Antibody side chains at the surface of ribosomal protein L7ae

The starting design was an antibody Fv whose loops lay across helices, strand residues and connecting loops of the 50S ribosomal protein L7ae. All structures here were predicted, and every outcome was computed from them rather than measured.

Target: MVEDIKSVYGFIEKVAEKGKIVKGVNEVTKHIERGNAKLVVSAQDVDPKEIVMHLPILCKEKGVPFIEVPSKTELGKSAKLPVNCSSIAIIDFGGLDDEAKNIIEKLTNK

Starting design: VH: QVQLVQSGAEVKKPGSSVKVSCKASGGSFSFYNMHWVRQAPGQGLEWIGRIIPYSDFTNYNQKFKGRATITADKSTSTAYMELSSLRSEDTAVYYCARGDELFSDSMGYWGQGTLVTVSS VL: QIQLTQSPSSLSASVGDRVTITCSASSSDGDLYWYQQKPGKAPKAWIYYADTLASGVPSRFSGSGSGTDYTLTISSLQPEDFATYYCQQFYSDSWTFGGGTKVEIK

Binder residues carry H: for the heavy chain or L: for the light chain, numbered sequentially along each; unprefixed residues belong to the target. The heavy chain gathered hydrophobic side chains around Pro65, Phe93, Lys101 and Ile104, while its CDR-H2 loop covered Glu61 to Gly63. The light chain met Glu33 to Gly35. Salt bridges joined H:Glu101 to Lys38 and L:Asp93 to Lys62. Each design was built from, and compared with, the best so far, called the reference.

The first swap, H:Ile52Leu, changed a CDR-H2 residue resting against Gly63. The design ranked far worse, and no reliable pose emerged. Leucine has isoleucine's volume but branches farther from the backbone, so shape probably mattered here.

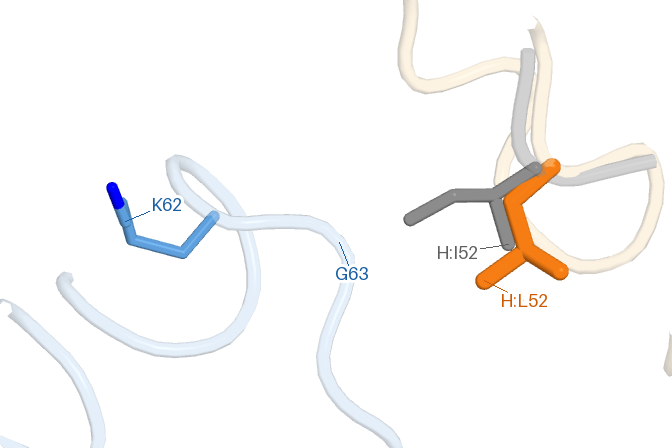
H:Ile52Leu beside Lys62 and Gly63, with the old side chain gray, the new one orange and target residues blue. These views use one predicted model apiece and draw its polar contacts as dashes; the description keeps to bonds found in a majority of the models.

H:Phe103Pro replaced a CDR-H3 ring that lay against Lys38, Pro65 and Ile104. This was expected to be a much weaker binder. Its placement was uncertain, but proline offers less surface and restricts the backbone, either of which could have disturbed the fit.

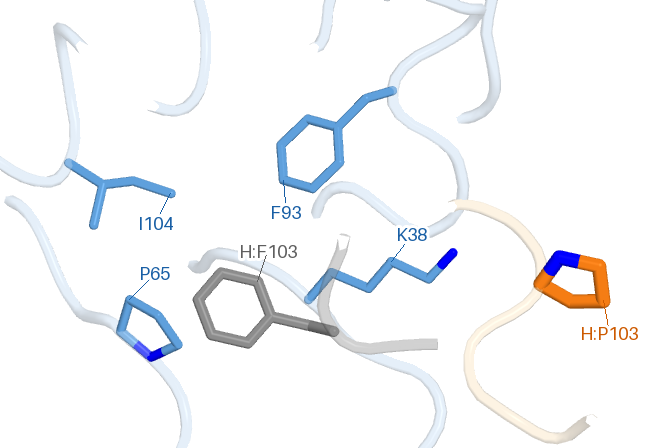
H:Phe103Pro overlaid on the reference pose, with Lys38, Pro65, Phe93 and Ile104.

Next door, H:Leu102Tyr altered a side chain nestled against Phe93, Asp97 and Lys101. It ranked far below the reference, with no dependable pose. The longer, rigid phenol may not have fitted the space leucine occupied.

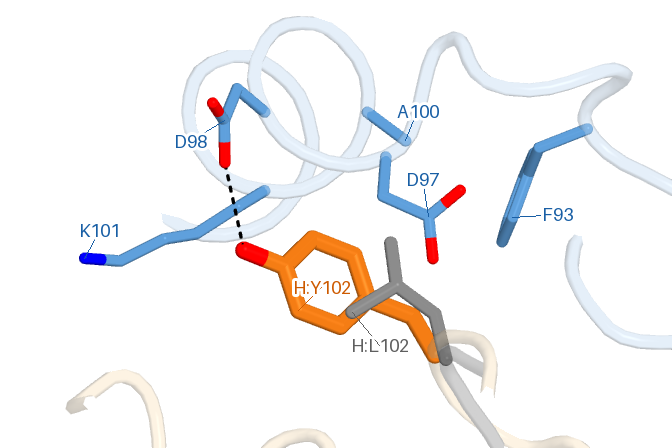
H:Leu102Tyr among Phe93, Asp97, Ala100 and Lys101.

H:Phe103Asn put a small amide in place of the ring touching Lys38, Pro65 and Ile104. Predicted binding was much weaker, and the arrangement was unsettled. A polar group was probably poor cover for this largely nonpolar patch.

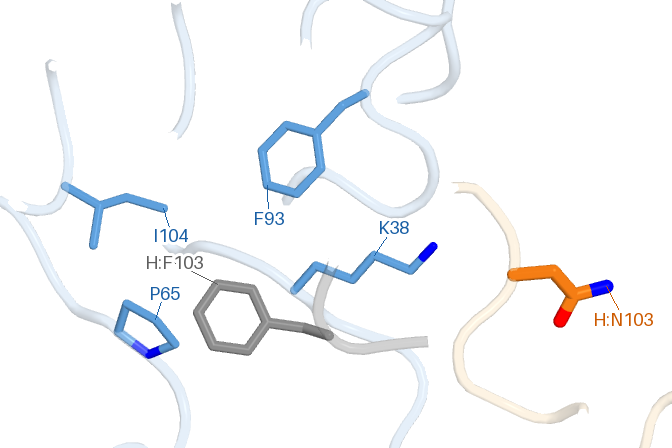
H:Phe103Asn overlaid on the reference pose, with Lys38, Pro65, Phe93 and Ile104.

H:Phe31Trp and H:Tyr54Ser came together. The CDR-H1 phenylalanine had contacted Lys101, Ile104 and Glu105, while the CDR-H2 tyrosine leaned on Ile104 and hydrogen-bonded to Thr108. The pair ranked far worse and could not be placed confidently. Added bulk at one site or lost surface at the other might have been responsible.

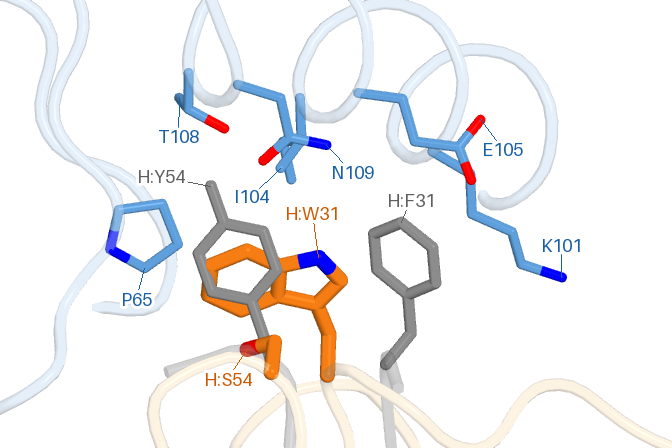
H:Phe31Trp and H:Tyr54Ser overlaid on the reference pose, with Lys101, Ile104, Glu105 and Thr108.

In CDR-H1, H:Ser28Arg replaced a serine that touched and hydrogen-bonded to Lys101. The design was expected to bind much more weakly. No trustworthy contacts emerged, though a long cation beside lysine plausibly brought crowding and repulsion.

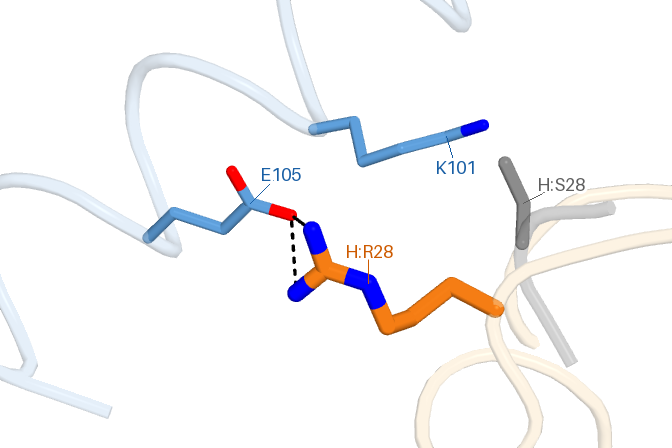
H:Ser28Arg near Lys101 and Glu105.

H:Phe31Tyr added a hydroxyl to the ring lying on Lys101, Ile104 and Glu105. It ranked far worse, leaving the pose in doubt. The hydroxyl may have lacked room or a hydrogen-bonding partner against the helix.

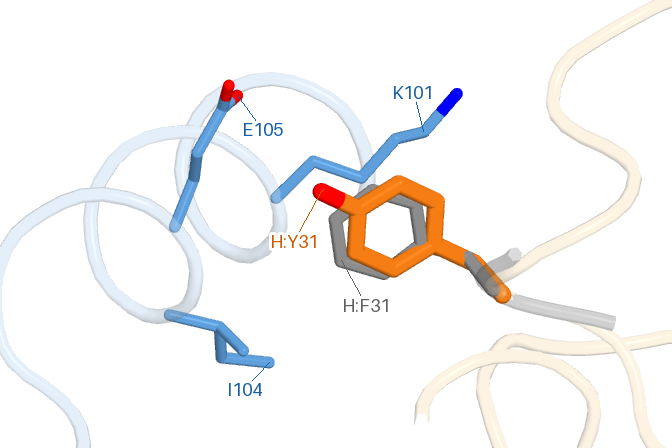
H:Phe31Tyr beside Lys101, Ile104 and Glu105.

H:Phe103Tyr was paired with L:Phe90Asn, changing both the ring on Lys38, Pro65 and Ile104 and a CDR-L3 ring on Gly35. A much weaker binder was predicted, without a convincing pose. Both swaps made packing groups more polar, and either could have been costly.

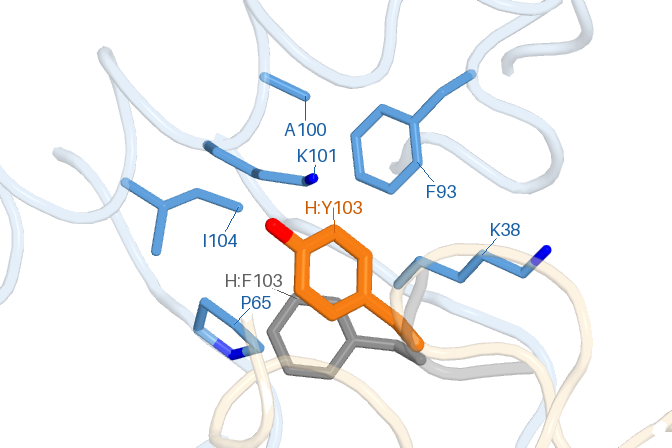
H:Phe103Tyr overlaid on the reference pose, with Lys38, Pro65, Phe93 and Ile104.

L:Asp29Ile removed a CDR-L1 carboxylate that only grazed Arg34. This design ranked far worse and had no reliable placement. So faint a contact did not explain the drop; longer-range attraction or loop shape may have contributed.

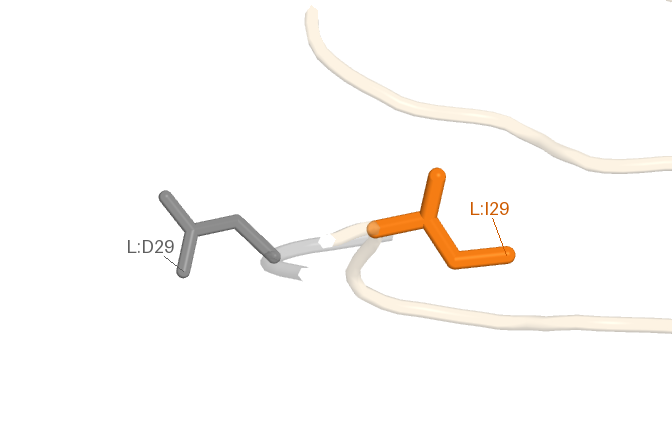
L:Asp29Ile overlaid on the reference pose, with no target residue near enough to draw.

H:Leu102Lys introduced a charge where leucine met Phe93, Asp97 and Lys101. Binding was expected to be much weaker, and the pose was uncertain. Any attraction to Asp97 was perhaps outweighed by burying a cation near Phe93 and Lys101.

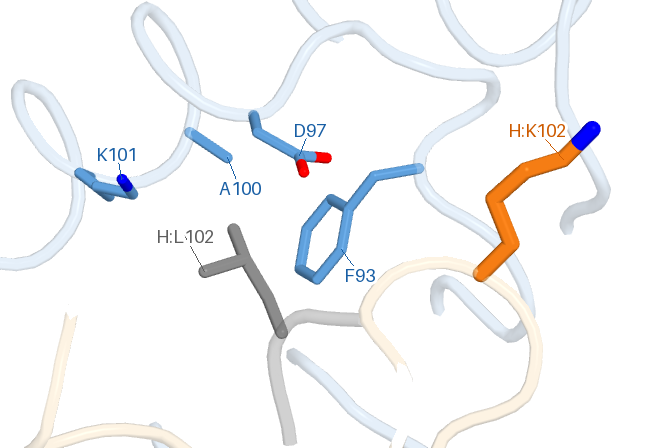
H:Leu102Lys overlaid on the reference pose, with Phe93, Asp97, Ala100 and Lys101.

H:Tyr54Leu exchanged the phenol that contacted Ile104 and bonded to Thr108 for an aliphatic group. The design ranked better and replaced the starting design as the reference. Leucine only brushed Ile104, and the hydrogen bond was gone, so its contacts did not explain the gain. A smaller residue may have let neighboring loops settle more comfortably.

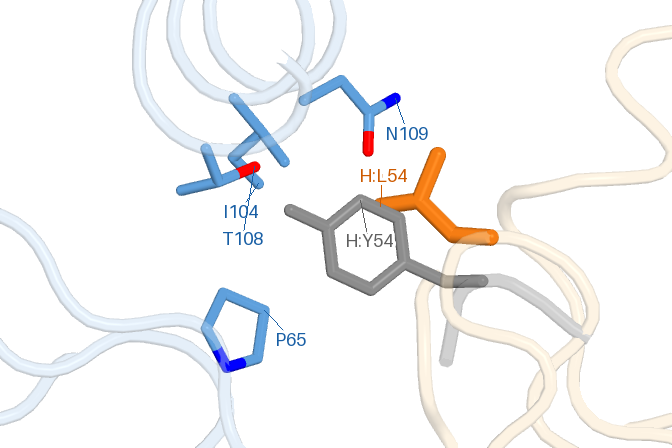
H:Tyr54Leu near Pro65, Ile104, Thr108 and Asn109.

With H:Leu54 carried forward, H:Phe57Ser and H:Ser104Arg were combined. The CDR-H2 ring had covered Glu61, Lys62 and Gly63, and the CDR-H3 serine had just reached Lys38. The result ranked far worse, with no secure pose. Lost packing, repulsion between arginine and Lys38, or both could have been the cause.

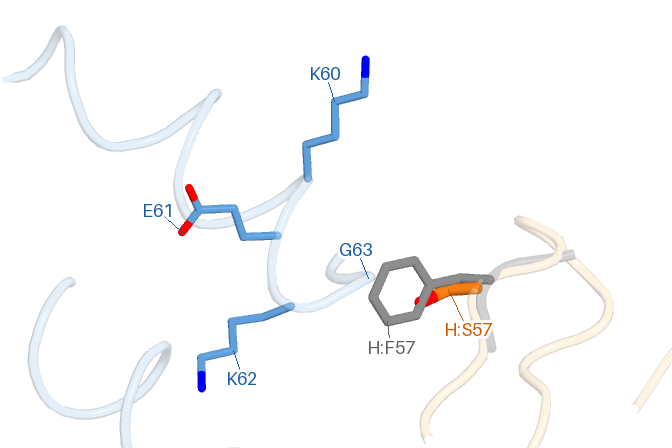
H:Phe57Ser overlaid on the reference pose, with Lys60, Glu61, Lys62 and Gly63.

H:Leu102Phe accompanied L:Ser92Asp. The leucine had sat against Phe93, Asp97 and Lys101; the CDR-L3 serine had hydrogen-bonded to Lys62 and the backbones of Glu33 and Arg34. This was expected to be a much weaker binder, and its contacts could not be assigned. The ring may have been too bulky, or the carboxylate unwelcome near Glu33.

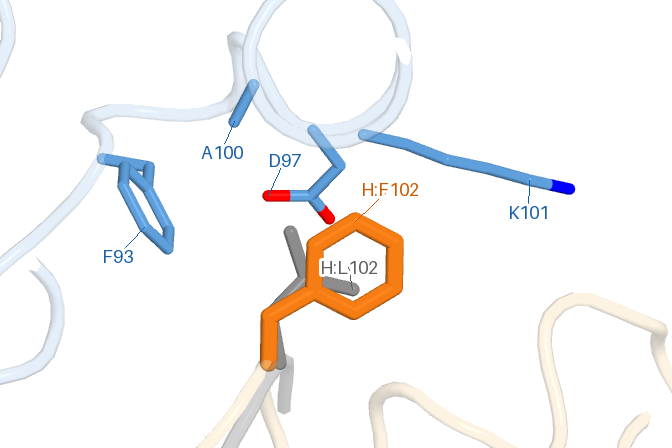
H:Leu102Phe among Phe93, Asp97, Ala100 and Lys101.

H:Ile52Leu was then tried in the H:Leu54 background, where isoleucine still rested on Gly63. It again ranked far worse. Leucine scarcely reached Gly63, L:Tyr91 lost its packing against Arg34, and L:Ser92 lost its bond to the Glu33 backbone. These light-chain losses suggested that a local change in shape had shifted how the whole Fv sat.

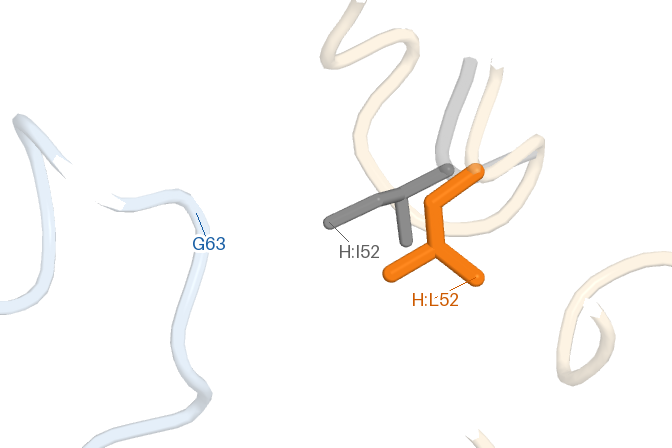
H:Ile52Leu beside Gly63.

H:Glu101Asp shortened the CDR-H3 acid that paired with Lys38. It ranked about the same, and the reference stayed. The salt bridge disappeared, the aspartate lay near the like-charged Asp97, and L:Tyr91 no longer pressed on Arg34. Those changes did not account for the level result, which suggested that this bridge contributed little.

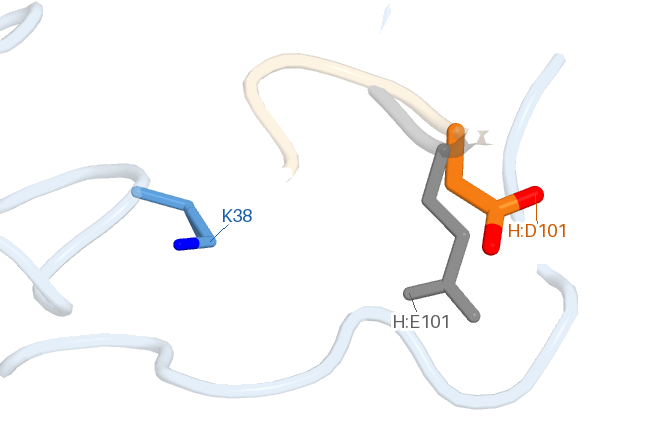
H:Glu101Asp near Lys38.

L:Trp95Leu reduced a CDR-L3 side chain with no consistent target contact. The design was expected to be a stronger binder and became the reference. Leucine made no stable contact either, but L:Asp29 now lay against Arg34. The benefit was probably indirect, perhaps through repacking of the antibody's loops.

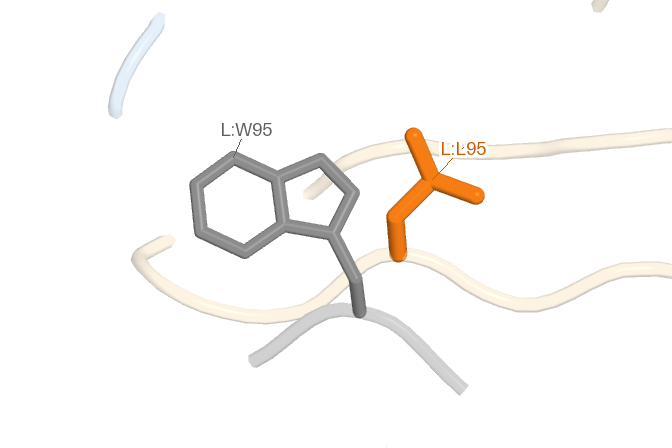
L:Trp95Leu, with no target residue near enough to draw.

H:Thr58Ile in CDR-H2 was combined with L:Asp93Thr in CDR-L3. Neither old residue held a steady target contact in the reference, the aspartate's initial bridge to Lys62 having lapsed. The design ranked better, and both swaps were kept. H:Ile58 stayed clear of the target, while L:Thr93 lightly touched Lys62. Elsewhere, L:Asp31 gained a salt bridge to Arg34, as L:Asp29 lost its packing there and L:Ser92 its bond to Glu33. The new bridge may have helped, but neither swap could be credited alone.

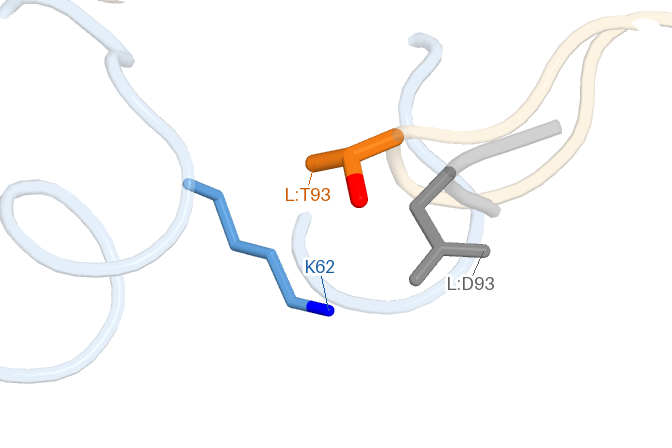
L:Asp93Thr beside Lys62.

That design was the best overall. It carried H:Tyr54Leu, H:Thr58Ile, L:Asp93Thr and L:Trp95Leu, ranked far better than the start, and had a confidently predicted interface.

Final design: VH: QVQLVQSGAEVKKPGSSVKVSCKASGGSFSFYNMHWVRQAPGQGLEWIGRIIPLSDFINYNQKFKGRATITADKSTSTAYMELSSLRSEDTAVYYCARGDELFSDSMGYWGQGTLVTVSS VL: QIQLTQSPSSLSASVGDRVTITCSASSSDGDLYWYQQKPGKAPKAWIYYADTLASGVPSRFSGSGSGTDYTLTISSLQPEDFATYYCQQFYSTSLTFGGGTKVEIK

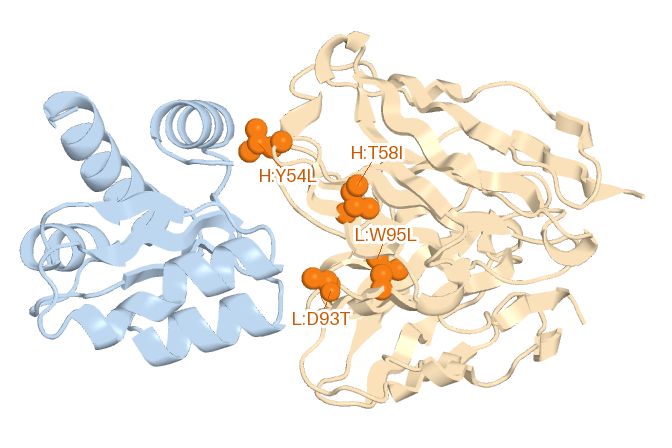
The final complex, with the target pale blue, the binder pale orange and the swapped side chains as orange spheres.

For this target, the predictions favored keeping the central hydrophobic contacts: phenylalanine at H:31 and H:103 around Ile104, and leucine at H:102 against Phe93. They preferred isoleucine to leucine at H:52, and a small hydrogen-bonding serine to arginine at H:28. H:Phe57 and L:Phe90 supplied rings over target glycines, although each was swapped only in a pair. At H:101, either acid served.

On the light chain, the favored arrangement surrounded Arg34 with a salt bridge from L:Asp31, packing from L:Tyr91, and backbone hydrogen bonds involving L:Asp29 and L:Ser92. Predicted gains came from outside the main contacts, including leucines in place of large aromatics at H:54 and L:95. The predictions argued against adding bulk or polarity to the hydrophobic center, placing cations near Lys101, or making L:Asp29 hydrophobic.